A nanobody against a YraN family protein

A lysine projected from a strand of the target, a YraN family protein from Balneatrix alpica, offering a binder both a positive tip and a stretch of hydrocarbon. Leucines lay beside it, and nearby helices added polar and charged groups. Every structure and every effect on binding described here was computed, not measured.

The target sequence was: MHAFWRGRSGEDRALAFLQQRGWKLLGRNLRLADGELDLVMLDGQTLVFIEVKLRQQQALVDPASAVDARKQQRLRHAAQAFLQANPKWQQHFCRFDVVCVTETNQQFHYQLLSNAFS

The starting nanobody was: QVQLVESGGGLVRTGGSLRLSCAASGSISNLPQMKWYRQAPGLQREWIATIDNKGRPVYASSVEGRFTGSRENEETVYLYLNNLEPEDTAVYYCEVFDVDTLKDYWGQGTQVTVSS

A model of the two together, with the target as the first chain:
Amino acid sequence: MHAFWRGRSGEDRALAFLQQRGWKLLGRNLRLADGELDLVMLDGQTLVFIEVKLRQQQALVDPASAVDARKQQRLRHAAQAFLQANPKWQQHFCRFDVVCVTETNQQFHYQLLSNAFS
Amino acid sequence: QVQLVESGGGLVRTGGSLRLSCAASGSISNLPQMKWYRQAPGLQREWIATIDNKGRPVYASSVEGRFTGSRENEETVYLYLNNLEPEDTAVYYCEVFDVDTLKDYWGQGTQVTVSS
């Protein structure tokens, strides 16, 4: 397997992590407006837009190193476009989460940052 | 309304293989994401694989490398169970979550029993 699969594997692992928690997948890799939504899922009745970050070993993921402001804005634009295209979700509570996936010696660790930005 | 029927379960020896299928019928909207779950005696139902609308599989860590999911067509997905162990003994279910109606559909399950 070539290194280019590492990014796909990280997103696949984040998805598996969330599905084991009972979250339901609505869409993935949705290109909308000037951004891309990695995962769009339901956590119960709440619509969640999830950004996946793949990190290497050496340190625990610091919540303060979440999505930068420019990326947050593109994600907000993409989420707004999603809601405009899918009116049934406009009455649901929404949030943005980040899942950090860390690979250490071919083991994977996950950190869910709920409500990471607004 | 959607109906799901699993098949292909059975009794196999440790190290053996089976192919499960899930066939959907009824009013299926777009090509659905189809999921596999299993429930061993006395345990909670465990998600094990998702086959998305493009046929791309995602696996739980407990089965990665041994199970392979695929989509044959709009209505049918397979789960290939390889190198089976007694711990894989369970009823295997398929599930579809219809994103347009927000409804879950479950099959009745197919029994897989792995003997030593």

Residues were numbered sequentially along each chain, not by an antibody scheme. At the outset, the binder's CDR3 loop surrounded that lysine, Lys24, with Glu95, Phe97 and Asp104, while its CDR2 and framework covered the target helix bearing Asp12, Ala16 and Gln19. Each step mutated the best design so far, called the reference.

For P32L with Q33E, the predicted verdict was improved binding. In CDR1, the binder's proline had made no steady contact, whereas Leu32 rested against target Leu26. Binder Glu33 kept the glutamine's packing on target Leu25 and added a hydrogen bond to target Gln19. Either the nonpolar contact or the stronger hydrogen-bond acceptor could have helped, and both mutations were carried forward.

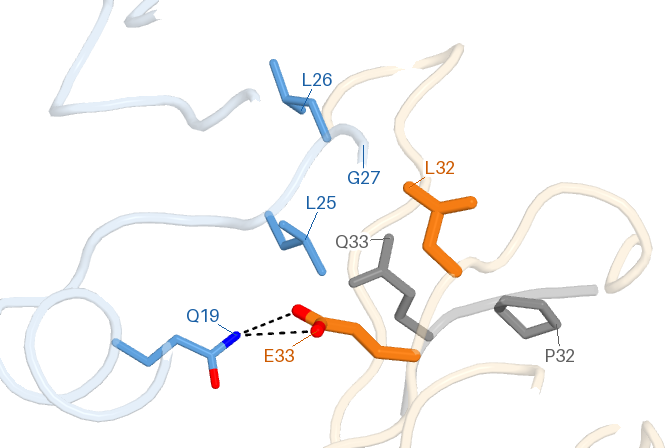
Q33E and P32L are shown with target Gln19, Leu25, Leu26 and Gly27, with old side chains gray, new ones orange and target residues blue. In every panel, a dashed line is a polar contact in that particular model; the text counts only contacts that most of the models share.

In the L102E variant, modelled binding was stronger than in the reference. The binder's CDR3 leucine had leaned on target Trp89; the glutamate formed a salt bridge with target Lys88 and a hydrogen bond to target His92. Binder Asp100 lost its own bridge to that lysine, so position 102 was apparently the better place for a carboxylate. The mutation was kept.

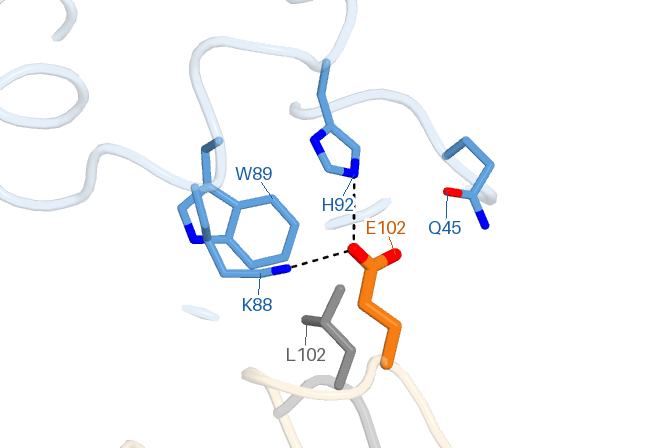
L102E is shown with target Gln45, Lys88, Trp89 and His92.

After L31I and D104F, the binder was predicted to bind far more loosely, and it could not be placed reliably on the target. Binder Leu31 in CDR1 had lacked a steady partner, but Asp104 had paired with target Lys24. Replacing that salt bridge with an uncharged ring was the more plausible cause. Neither mutation was kept.

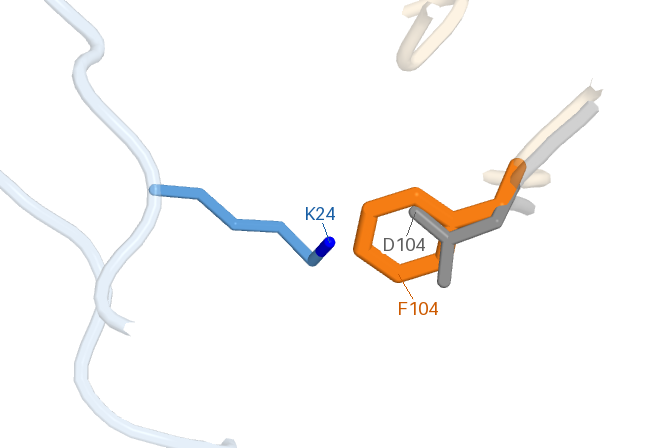
D104F is shown near target Lys24, with the variant laid onto the earlier pose.

If mutated by E102A, the binder was expected to hold the target much less strongly. Its alanine touched target Trp89 but could not bond with Lys88 or His92 there, and binder Lys35 lost a hydrogen bond to the backbone of target Trp23. With both leucine and alanine inferior to glutamate, this position seemed to reward polar bonding over packing alone. Glu102 stayed.

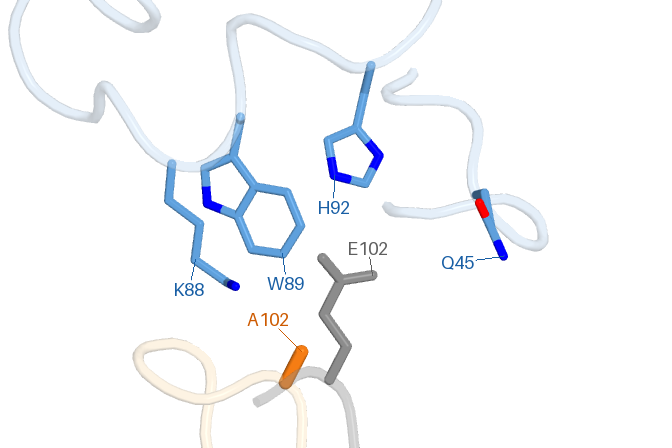
E102A is shown with target Gln45, Lys88, Trp89 and His92.

According to the model, L31T with D52V probably lowered affinity, and the pair was dropped. Binder position 31 had no steady contact before or after. In CDR2, Asp52 had only grazed target Leu25 and Arg28, and valine engaged neither. Removing a negative charge near that arginine may have mattered, though such faint contacts explained little.

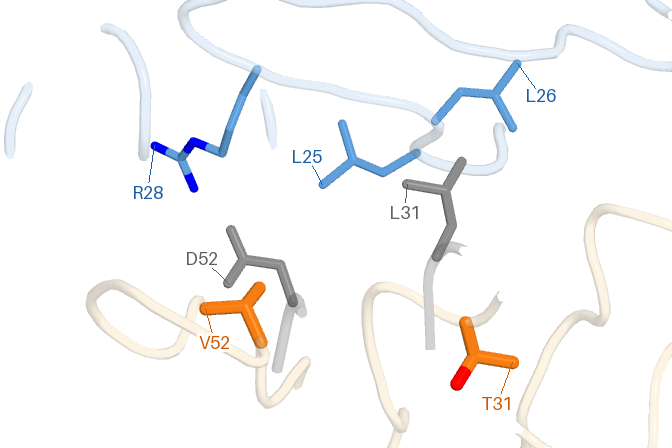
D52V and L31T are shown with target Leu25, Leu26 and Arg28.

V58I with Y59K was predicted to be a large setback, with no dependable pose. In the binder's CDR2, Val58 had sat against target Leu15 and Ala16, while Tyr59 had brushed target Arg8 and Ala16. A larger isoleucine may have crowded the helix, or the lysine may have been repelled by the arginine. The reference stood.

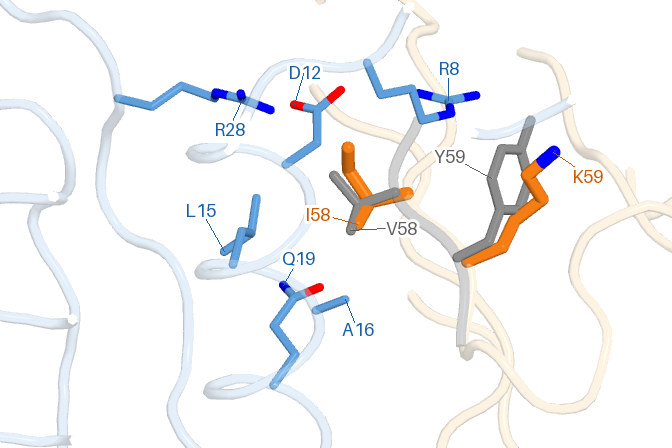
V58I and Y59K are shown with target Arg8, Asp12, Leu15, Ala16, Gln19 and Arg28.

For D52E with V99T, the computed verdict was better binding. Longer than aspartate by a methylene group, binder Glu52 reached target Arg28 to form a salt bridge and lay against target Leu25. In CDR3, Thr99 retained the valine's contact with target Leu26 and added target Trp89, although a backbone hydrogen bond to target Lys88 was no longer seen. The longer reach was an attractive explanation, but the effects were not separated. Both mutations entered the reference.

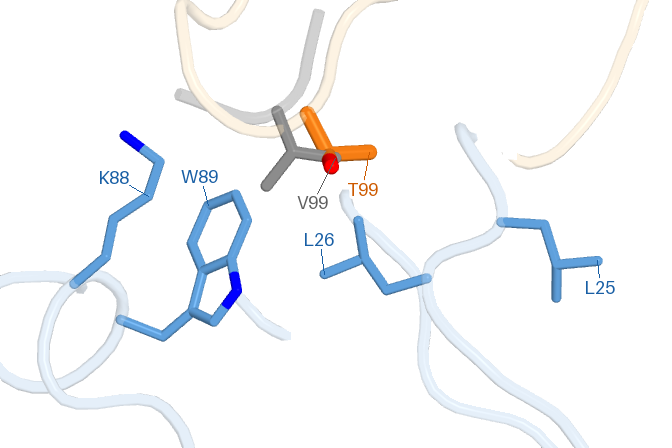
V99T is shown with target Leu25, Leu26, Lys88 and Trp89.

In the variant carrying L31I and D100N, predicted binding was about as strong as in the reference, which was retained. Binder Ile31 found no steady partner, and Asn100 in CDR3 only skimmed target Lys88, where the aspartate had made a backbone hydrogen bond. That bond appeared dispensable. The tolerance of L31I also pointed to D104F as the source of the earlier loss.

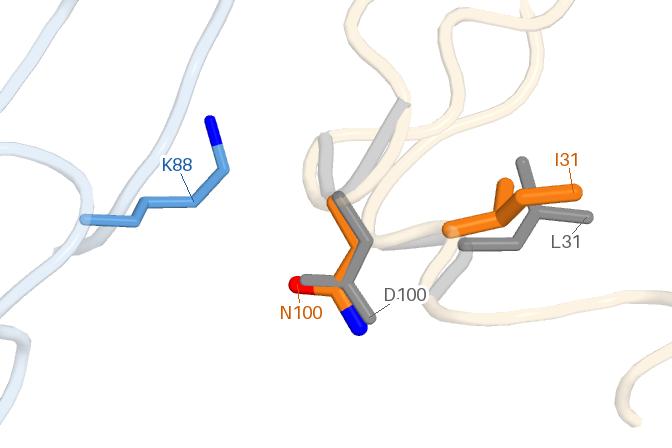
D100N and L31I are shown with target Lys88.

After R56Y, Y59F and T99K, the binder was expected to bind much more loosely, and no reliable pose emerged. Its CDR2 arginine had formed a salt bridge with target Asp12, which tyrosine could not replace, while Tyr59 had scarcely met target Ala16. A lysine at binder position 99 brought positive charge to a spot between target Leu26 and Trp89, near Lys88. Either change in charge could have hurt, and the set was discarded.

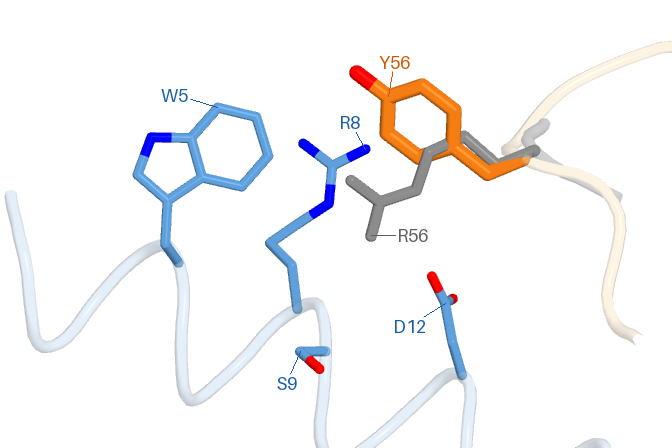
R56Y is shown with target Trp5, Arg8, Ser9 and Asp12, with the variant laid onto the earlier pose.

If given R56P and D100Y, the binder was predicted to bind far less strongly. Its Tyr100 preserved the backbone hydrogen bond to target Lys88, but Pro56 hardly reached target Asp12. Suspicion again fell on the lost salt bridge, although proline's backbone constraint or tyrosine's bulk could have contributed. The reference was unchanged.

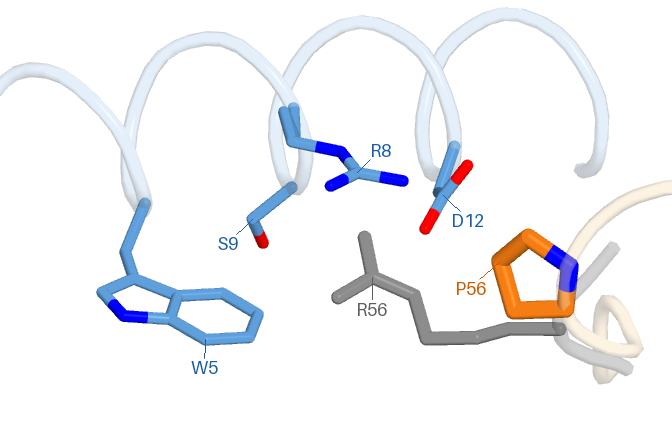
R56P is shown with target Trp5, Arg8, Ser9 and Asp12.

In the model, E33R, F97I and D100S together probably cut affinity sharply, and they left the pose uncertain. Binder Glu33 had bonded to target Gln19, Phe97 had covered target Lys24 and Leu42, and Asp100 had made its backbone bond to target Lys88. The charge reversal and the missing ring were likelier causes than the serine, given the earlier tolerance of asparagine there. None was kept.

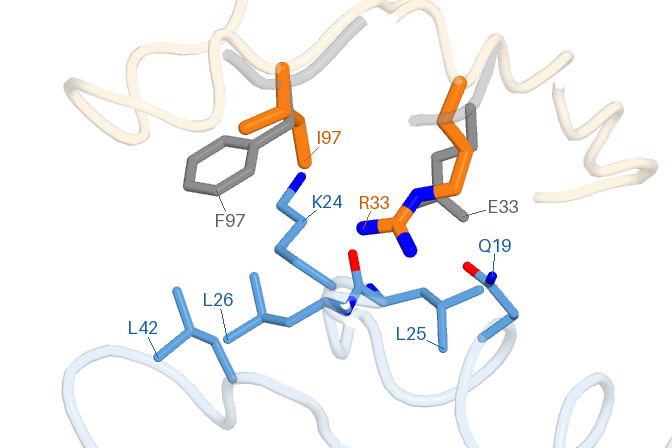
E33R and F97I are shown with target Gln19, Lys24, Leu25, Leu26 and Leu42, with the variant laid onto the earlier pose.

E33F with E52F was a severe setback in the calculation, which could not settle on a pose. The binder's glutamates had engaged target Gln19 and Arg28, respectively. Phenylalanines could supply neither the hydrogen bond nor the salt bridge, and may have been too bulky despite the nonpolar target Leu25 nearby. The glutamates remained.

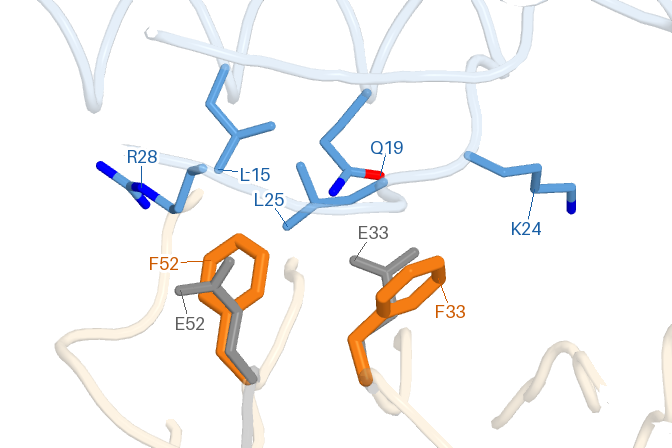
E52F and E33F are shown with target Leu15, Gln19, Lys24, Leu25 and Arg28, with the variant laid onto the earlier pose.

For E33L, the predicted verdict was much weaker binding. Binder Leu33 lay against target Leu25 but gave up the hydrogen bond to target Gln19. Binder Lys35 also lost its hydrogen bonds to that glutamine and to the backbone of target Trp23. This single mutation suggested that Glu33 organized a polar network, perhaps by holding Lys35 in place, and that nonpolar packing was no substitute. It was not adopted.

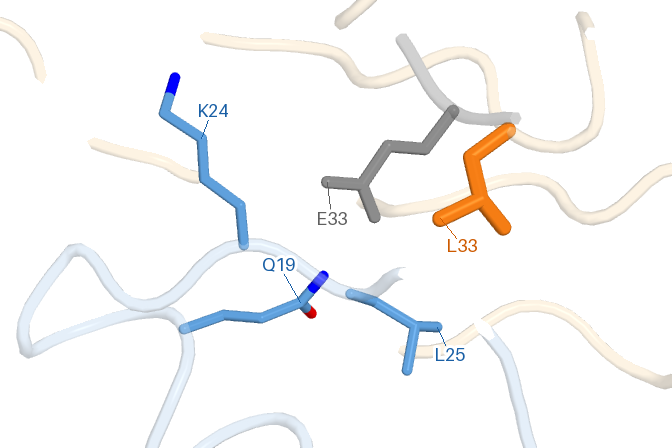
E33L is shown with target Gln19, Lys24 and Leu25.

In the N30G variant, computed binding roughly matched that of the reference, which stayed in place. Neither asparagine nor glycine at this CDR1 position made steady contact with the target, consistent with a side chain outside the interface.

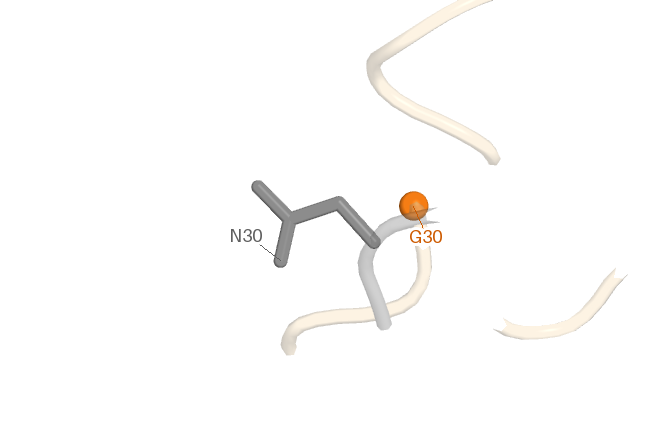
N30G is shown with no target residue close enough to be drawn.

After F97Y, the binder was predicted to bind far more loosely. Its phenylalanine had packed against target Lys24 and Leu42; with tyrosine the pose shifted, the ring met target Arg8 instead, and binder Glu102 lost its hydrogen bond to target His92. The original seat probably had no room or no partner for a hydroxyl group. Phe97 was retained.

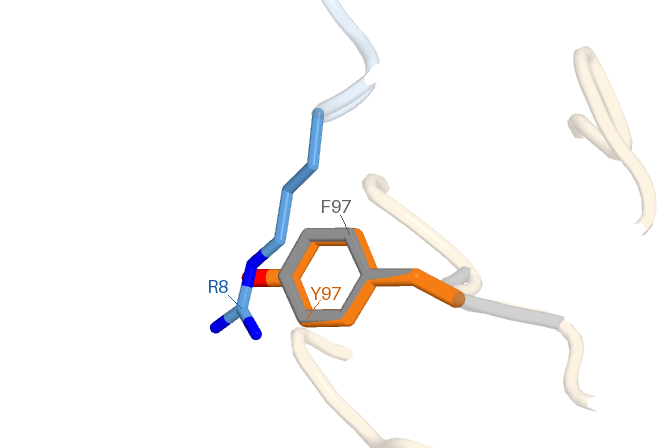
F97Y is shown near target Arg8, with the old binder laid onto the new pose.

If mutated by N30G, D100N and K103E, the binder was expected to bind more strongly, and this variant became the reference. The contacts did not explain the gain: binder positions 30 and 103 had no steady partners before or after, and Asn100 traded a backbone bond to target Lys88 for a glancing touch. Since N30G and D100N had appeared in neutral variants, K103E in CDR3 was the likeliest contributor, perhaps through longer-range attraction to the target's lysines, but it was never tested alone.

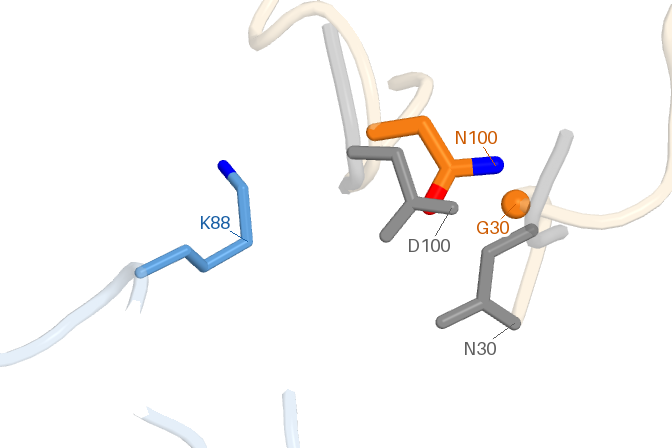
D100N and N30G are shown with target Lys88.

The best design overall carried N30G, P32L, Q33E, D52E, V99T, D100N, L102E and K103E. It was predicted to bind far better than the starting nanobody, with a confidently modelled interface.

Its sequence was: QVQLVESGGGLVRTGGSLRLSCAASGSISGLLEMKWYRQAPGLQREWIATIENKGRPVYASSVEGRFTGSRENEETVYLYLNNLEPEDTAVYYCEVFDTNTEEDYWGQGTQVTVSS

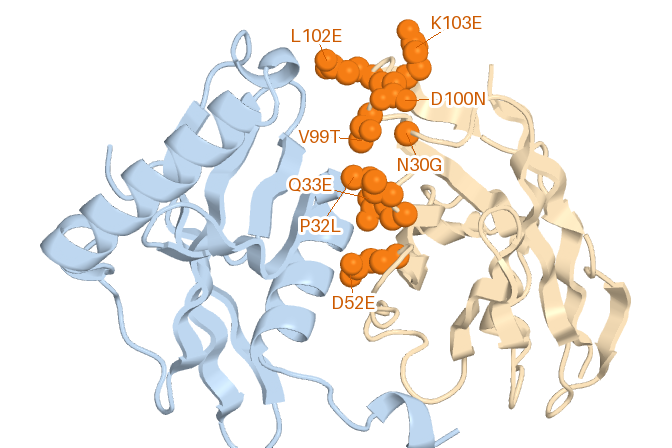
The whole final complex is shown with the target pale blue, the binder pale orange and the side chains that differ from the start as orange spheres.

The predictions favored a binder that met this target's basic and polar groups with carboxylates of sufficient reach: Glu33 for target Gln19, Glu102 for target Lys88 and His92, and, on less direct evidence, Glu52 for target Arg28 and Asp104 for target Lys24. They also favored a plain phenyl ring at binder position 97 and, judging from combined mutations, Arg56 opposite target Asp12 and modest nonpolar side chains at 32 and 58. Binder Lys35, Trp47, Thr50, Glu64 and Glu95 made contacts but were never varied, while positions 30, 31 and 100 allowed some change. The predictions argued against exchanging the bonded charges for hydrophobic groups, adding a hydroxyl to Phe97 and, more tentatively, placing new positive charge near the target's lysines and arginines.